Changing a nanobody against a Pasteurella STAS-like protein

The target is a STAS-like domain-containing protein from Pasteurella.

Target sequence: METVKILEILGDSPMARSQAKTIAKILPHQGNIQVDFKDVQIVGQGFADQLFRVFKNEHPNVNLIPINMSEDVEFMVRHVGGI

Starting nanobody, numbered sequentially along the chain: QVQLVESGGGLVQAGGSLRLSCAASGNIDSKYIMGWYRQTPGSQRELVATILSSGYAGAGNTNYVDSVKGRFTISGDNAKNTVYLQMSSLKPEDTAVYYCNLFQRPVGTREFKDYWGQGTQVTVSS

Predicted starting complex, target first:
């Protein structure tokens, strides 16, 4: 199972859809992928929507598994339908 | 602990409108998400719309699945912990059981919980 660490790539507060597209470029397009939010404080609605809805719709064989989410990140990921 | 009471479903002709309501009661935190999901037989329950509660900096922020944008509006009454889904320009593909959801981290816990209503049938005839 592959793991992508958001803090290392984007820092602690990714807000924009363009930042989610940066992550999408390095993700596998199938299989289970852990998305590690350790030490990420918040994410924007646009970031979360692009990663967990738009990318998922474009690659239906991918299963993104968010882990180590802060409270604010978990609410936002749920808000956009990511969990 | 948390109860959700849905109302407003029914049978409507294509192009028509319905308004769903969901009242939440029980141990409800100031931070929660309410929303509507729908399900047809043989399919997974899908998100329709969500709204953030008054306890968030972005209180009132909404999200919609693309197929309902411009046709459905979610709104809330924070004083009553009630959410509404105004459905307009209804299509036969909107036919489903609609479920109300509340998502929160209960006071004194670290884990989030989902609470679901029993569902209300919406049927759109052509």
């Amino acid at each position: 199972m592959e793991t992508v660490k958001i803090l290392e790539i984007l820092g602690d507060s990714p807000m924009a859809r363009s930042q989610a597209k940066t992550i999408a470029k390095i993700l596998p397009h199938q299989g289970n992928i852990q998305v590690d939010f350790k030490d990420v404080q918040i994410v924007g609605q646009g970031f979360a929507d692009q990663l967990f809805r738009v990318f998922k719709n474009e690659h239906p064989n991918v299963n993104l598994i968010p882990i180590n989410m802060s409270e604010d990140v978990e609410f936002m990921v749920r808000h956009v339908g990511g969990i | 602990q948390v109860q959700l009471v849905e109302s407003g479903g029914g049978l409507v002709q294509a192009g028509g409108s319905l308004r769903l309501s969901c009242a939440a009661s029980g141990n409800i935190d100031s931070k929660y998400i309410m929303g509507w999901y729908r399900q047809t037989p043989g399919s997974q329950r899908e998100l329709v719309a969500t709204i953030l509660s008054s306890g968030y900096a972005g209180a009132g922020n909404t999200n919609y699945v693309d197929s309902v944008k411009g046709r459905f509006t979610i709104s809330g009454d924070n004083a009553k912990n009630t959410v509404y889904l105004q459905m307009s320009s209804l299509k036969p593909e909107d036919t489903a059981v609609y479920y109300c959801n509340l998502f929160q981290r209960p006071v004194g816990t670290r884990e989030f919980k989902d609470y679901w209503g029993q569902g209300t049938q919406v049927t759109v005839s052509s």

All structures and binding outcomes here are predictions from modeled complexes, not measurements.

The first candidate modeled I33R, in the nanobody's CDR1, and it appeared to impair binding severely. I33 had rested against the target's F75, R78 and H79, whereas the arginine version found no reliable binding position. A long, positively charged side chain was probably a poor neighbor for R78.

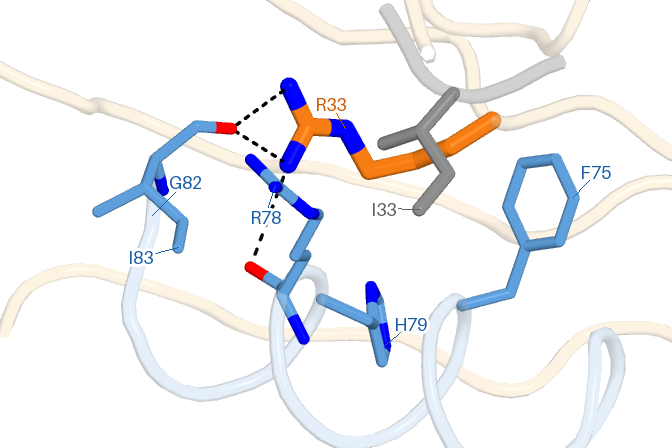
I33R beside the target's F75, R78 and H79, with the old side chain in gray, the new one in orange and target residues in blue. Each close-up shows one of several predicted models, with close polar atoms joined by dashes; the text follows the consensus of the predictions, so the two can differ.

With F112M in CDR3, predicted affinity climbed. Methionine touched the same target residues as phenylalanine had, E71, E74 and F75, so the contacts alone did not explain the gain. A flexible chain may have settled against this helix more easily than a rigid ring. This candidate became the parent sequence.

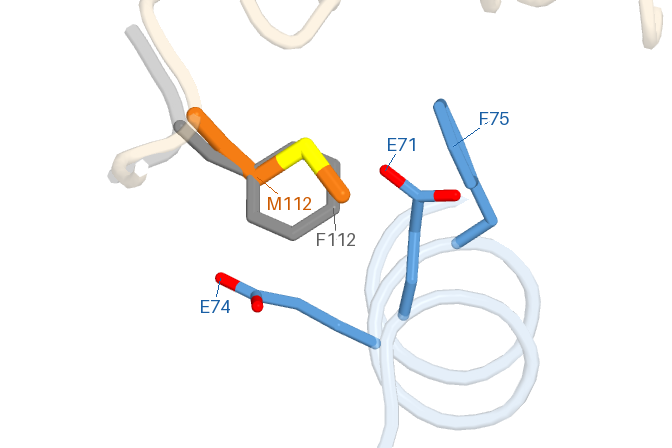
F112M with the target's E71, E74 and F75.

When F103T was introduced in CDR3, the computed verdict was a large impairment. The phenylalanine had lain against the target's F75 and R78, and without it the model could not place the nanobody with confidence. Threonine probably offered too little nonpolar surface to replace the ring.

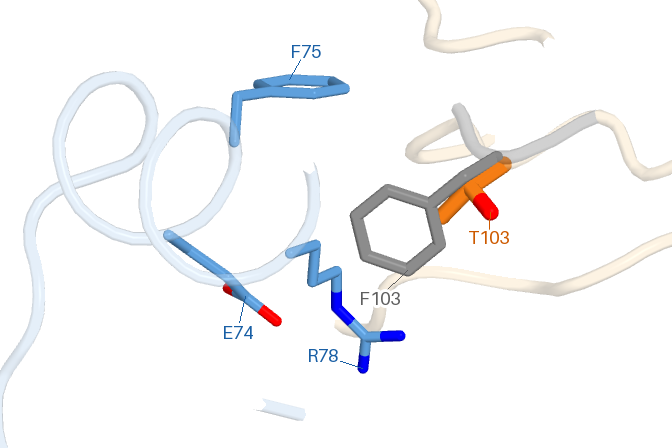
F103T with the target's E74, F75 and R78.

As far as predicted binding went, I33L was beneficial. Leucine kept isoleucine's contacts with the target's F75, R78 and H79, while the nanobody's F103 gained one with E74. Moving the branch farther from the backbone may have improved the fit, even though the nanobody's D29 now sat near the target's similarly charged E71. L33 joined M112 in the parent sequence.

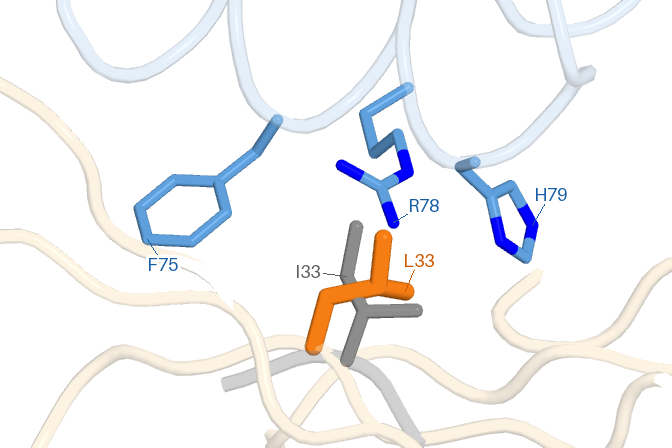
I33L with the target's F75, R78 and H79.

The next candidate modeled the reversal M112F, which appeared to weaken binding greatly. Methionine had covered the target's E71, E74 and F75, and restoring the ring left no dependable complex. Since the starting design had accommodated F112, the benefit of L33 seemed to depend on having methionine here.

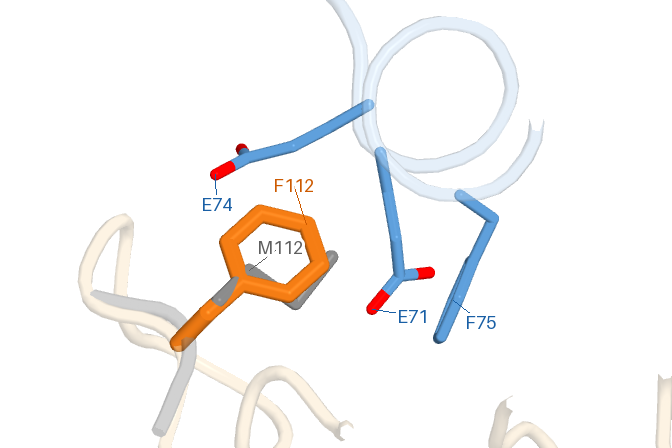
M112F laid onto the earlier design's pose, with the target's E71, E74 and F75.

Where D114N was made in CDR3, predicted affinity fell sharply. Aspartate had formed a salt bridge with the target's R78, which asparagine only grazed, and the nanobody's Y37 and N101 also lost their hydrogen bonds to that arginine. The two side chains are nearly the same size, so the negative charge was probably what held R78 in place.

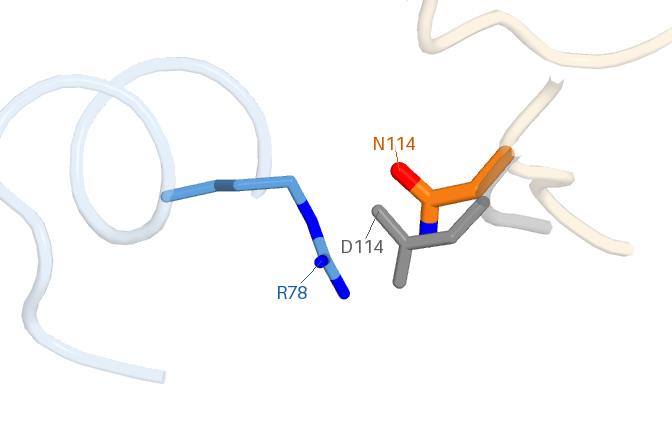
D114N with the target's R78.

With L52E introduced in CDR2, the modeled verdict was severe impairment. Glutamate still leaned on the target's H79, as leucine had. The likely cost was putting a charge, with no salt bridge to compensate, near the target's nonpolar F75 and M76.

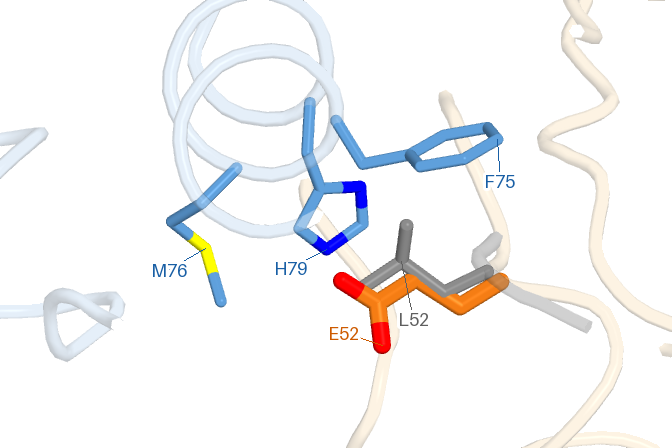
L52E with the target's F75, M76 and H79.

For predicted binding, L52G was highly detrimental. With no side chain, the position all but lost contact with the target's H79. A new salt bridge from the nanobody's K31 to the target's E71 apparently could not make up for the missing leucine.

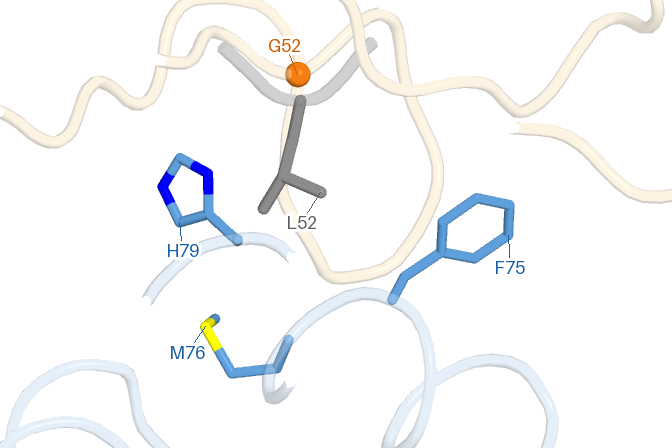
L52G with the target's F75, M76 and H79.

Another candidate combined L52G, E111V and M112F, and appeared to bind far less well. G52 lost leucine's hold on the target's H79, F112 met the same target residues as methionine, and position 111 in CDR3 made no lasting contact either way. The nanobody's K31 traded the target's D72 for E71. L52G and M112F had each been damaging alone, so little could be learned about the valine.

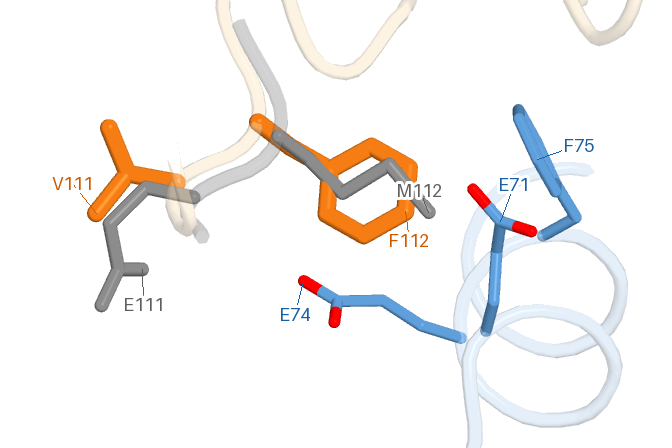
The E111V and M112F changes, with the target's E71, E74 and F75.

With L52P, computed affinity dropped steeply. Leucine's contact with the target's H79 gave way to a complex too uncertain to interpret. Proline is shorter and restricts the backbone, and either property could have disturbed CDR2.

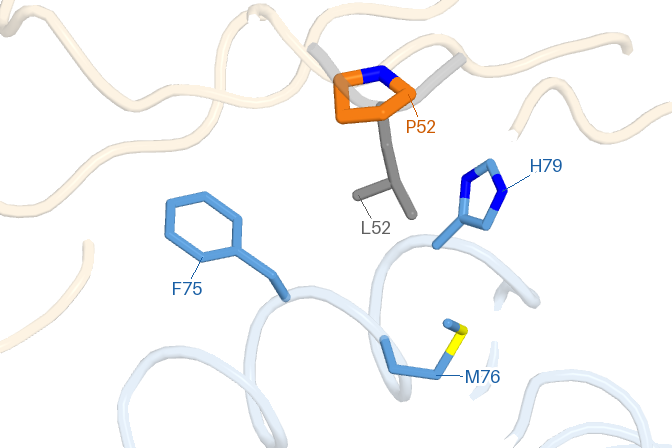
L52P with the target's F75, M76 and H79.

When Y56L and A57P in CDR2 were introduced with N101L in CDR3, the predicted verdict was improvement. L56 kept tyrosine's contact with the target's F75. Alanine at 57 had only brushed the target's I42, whereas proline nestled against both I42 and D72. L101 gave up asparagine's hydrogen bond to the target's R78, and the nanobody's K31 gained a salt bridge to E71. Closer CDR2 packing was a plausible cause, but no single change could be credited. All three entered the parent sequence.

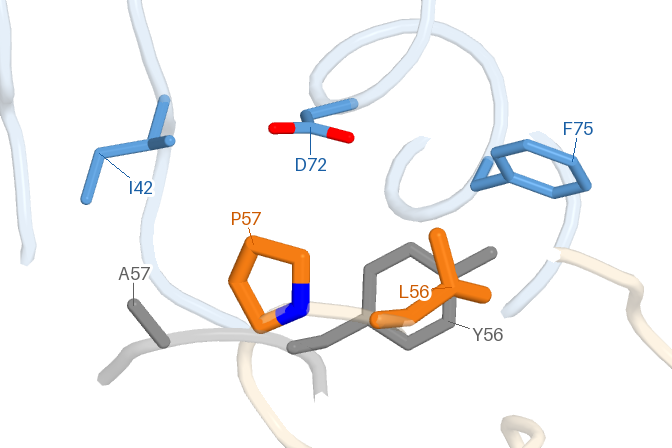
The Y56L and A57P changes, with the target's I42, D72 and F75.

In terms of modeled binding, P57Y was about neutral. Tyrosine kept proline's contacts with the target's I42 and D72, reached M15 and M76 as well, and made a backbone hydrogen bond to D72. Meanwhile the nanobody's K31 lost its salt bridge to D72, perhaps offsetting those gains. The parent sequence kept proline.

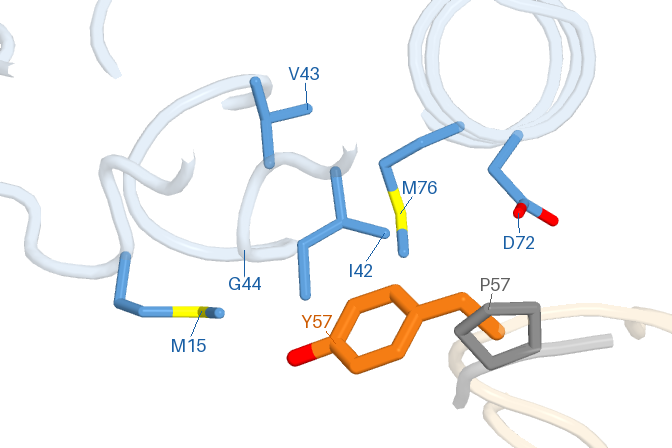
P57Y with target residues including M15, I42, D72 and M76.

Modeled together, K31Q, T50F and R105I appeared to impair binding greatly. K31 in CDR1 had paired with the target's E71 and D72 and touched F75, T50 in CDR2 had hydrogen bonded to H79 and its backbone, and R105 in CDR3 had paired with E71. The nanobody now sat differently, with F50 against the target's I9 and I26, I105 skimming I9, L10 and T22, and Q31 making no consistent contact. Removing so many polar anchors probably cost it the original site, though their separate effects were unclear.

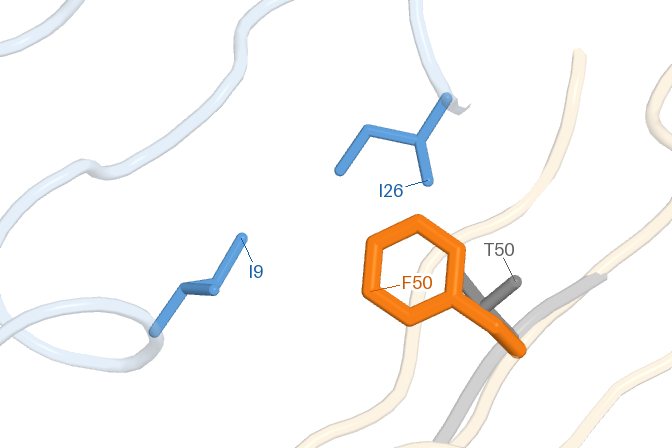
T50F with the target's I9 and I26, the old binder laid onto the new pose.

Where K31L, L33I and L52P were made together, predicted affinity declined. L31 still touched the target's F75 but could not form lysine's salt bridges to E71 and D72. I33 kept the target's F75 and H79 but lost R78, and P52 kept H79 but lost M76. Any of these losses could have contributed. The decline was milder than for L52P alone in an earlier parent sequence, suggesting that proline's cost depended on its surroundings.

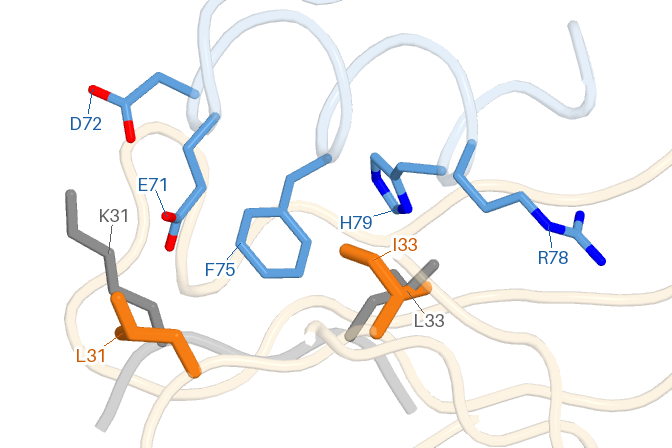
The K31L and L33I changes, with the target's E71, D72, F75, R78 and H79.

On introducing F103D, the computed verdict was a large impairment. Phenylalanine had spanned the target's E74, F75 and R78, and aspartate yielded no trustworthy binding position. A possible charge pair with R78 seemed no substitute for the ring, particularly with the acidic E74 close by. As with threonine, a small polar residue suited this spot poorly.

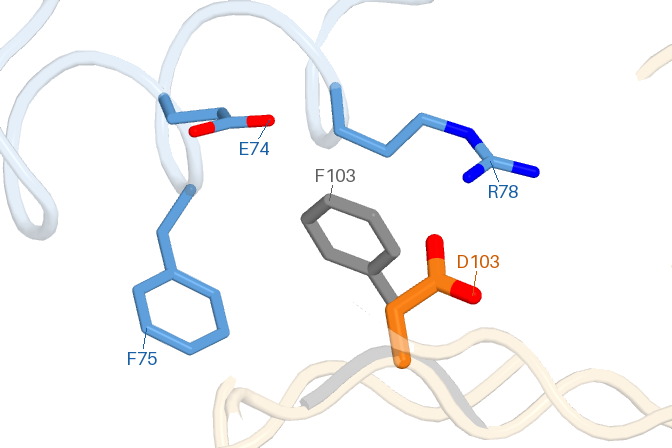
F103D laid onto the earlier design's pose, with the target's E74, F75 and R78.

As for predicted binding, Y32F in CDR1 was essentially neutral. Both rings made only glancing contact with the target's F75, so the tyrosine hydroxyl probably added little to the interface. The change was not carried forward.

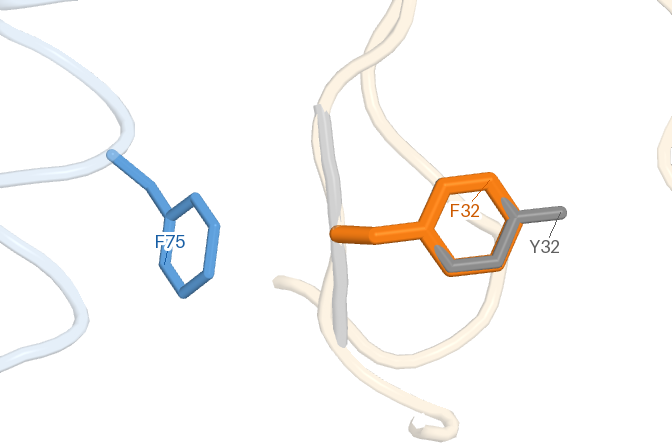
Y32F with the target's F75.

A candidate with R105L appeared to bind much more weakly in the model. Arginine had formed a salt bridge with the target's E71, and with leucine there was no convincing complex. Made alone, this change suggested that the positive charge was an important anchor.

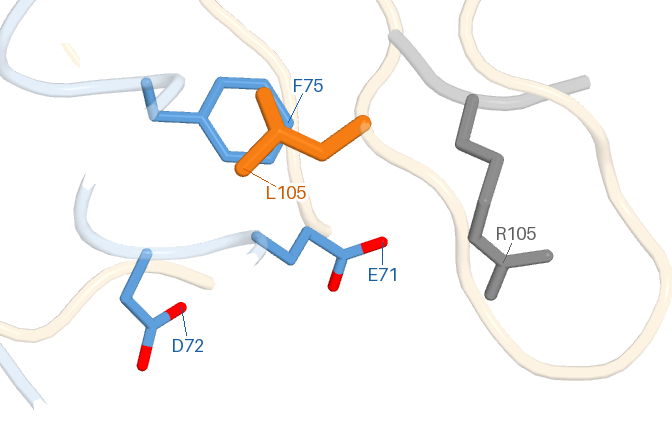
R105L laid onto the earlier design's pose, with the target's E71, D72 and F75.

With I51Q in CDR2, predicted affinity was roughly preserved. Neither side chain did more than brush the target's H79, and the loss of a hydrogen bond between the nanobody's N61 and the target's Q45 had little apparent cost. The parent sequence retained isoleucine.

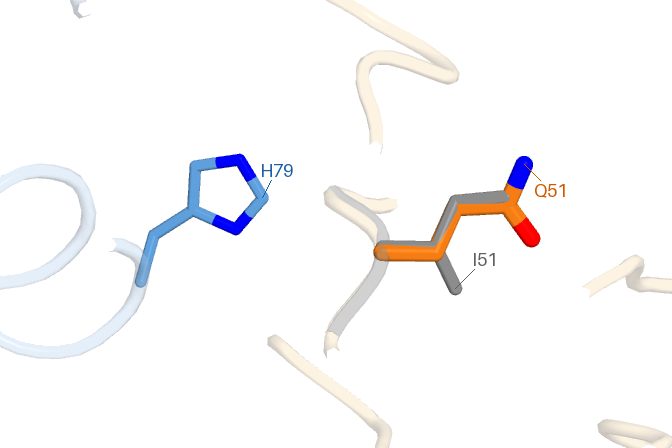
I51Q with the target's H79.

When L52I was introduced, the predicted verdict was severe impairment. Leucine had reached the target's M76 and H79, but isoleucine touched only H79. The surrounding contacts shifted too: the nanobody's L56 picked up the target's D72 and M76, and G58 bonded to the backbone of Q45, while P57 lost D72 and the framework's N61 and T62 lost their hydrogen bonds to Q45. Branching next to the backbone may have displaced the loop, suggesting that leucine's shape mattered as well as its nonpolar character.

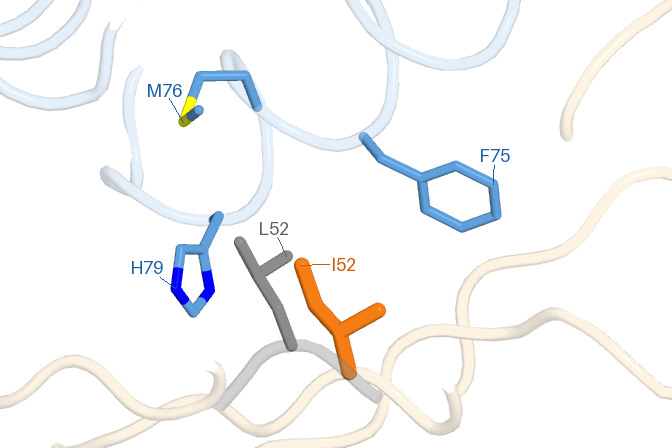
L52I with the target's F75, M76 and H79.

The best design overall carried I33L, Y56L, A57P, N101L and F112M. It was predicted to bind far better than the starting nanobody, with a confidently modeled interface.

Final sequence: QVQLVESGGGLVQAGGSLRLSCAASGNIDSKYLMGWYRQTPGSQRELVATILSSGLPGAGNTNYVDSVKGRFTISGDNAKNTVYLQMSSLKPEDTAVYYCLLFQRPVGTREMKDYWGQGTQVTVSS

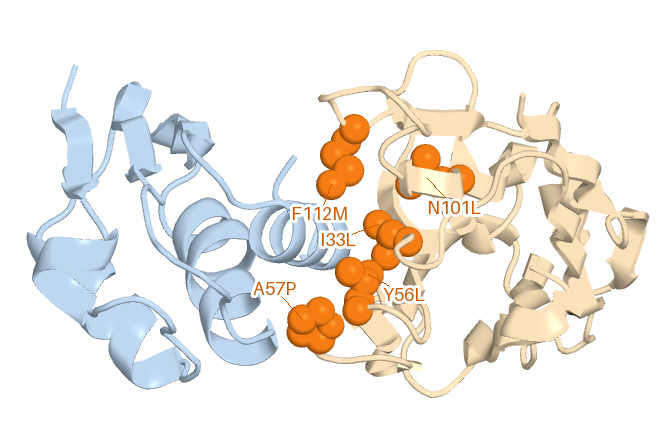
The final complex, with the target in pale blue, the nanobody in pale orange and side chains that differ from the start as orange spheres.

The predictions favored a binder that covered the target's helical face around F75, M76, R78 and H79 with well-shaped nonpolar side chains. On the nanobody, that meant leucine at 33 together with methionine at 112, phenylalanine at 103, and leucine at 52, where no replacement tried did as well. L56 and P57 extended the coverage toward the target's I42 and D72, although their benefit was seen only together with L101.

Around that core, the models favored complementary charges: the nanobody's D114 facing the target's R78, and R105 facing E71. The best design also paired K31 with the target's E71 and D72 and D66 with R53, while T50 and N63 hydrogen bonded to H79, and N61 and T62 to Q45. None of these was tested by a change of its own.

The predictions argued against putting charges into the core at nanobody positions 33, 52 or 103, shrinking the side chains at 52 or 103, and neutralizing 105 or 114. Positions 32, 51 and 57 tolerated the alternatives tried, but extra contacts alone did not guarantee stronger predicted binding.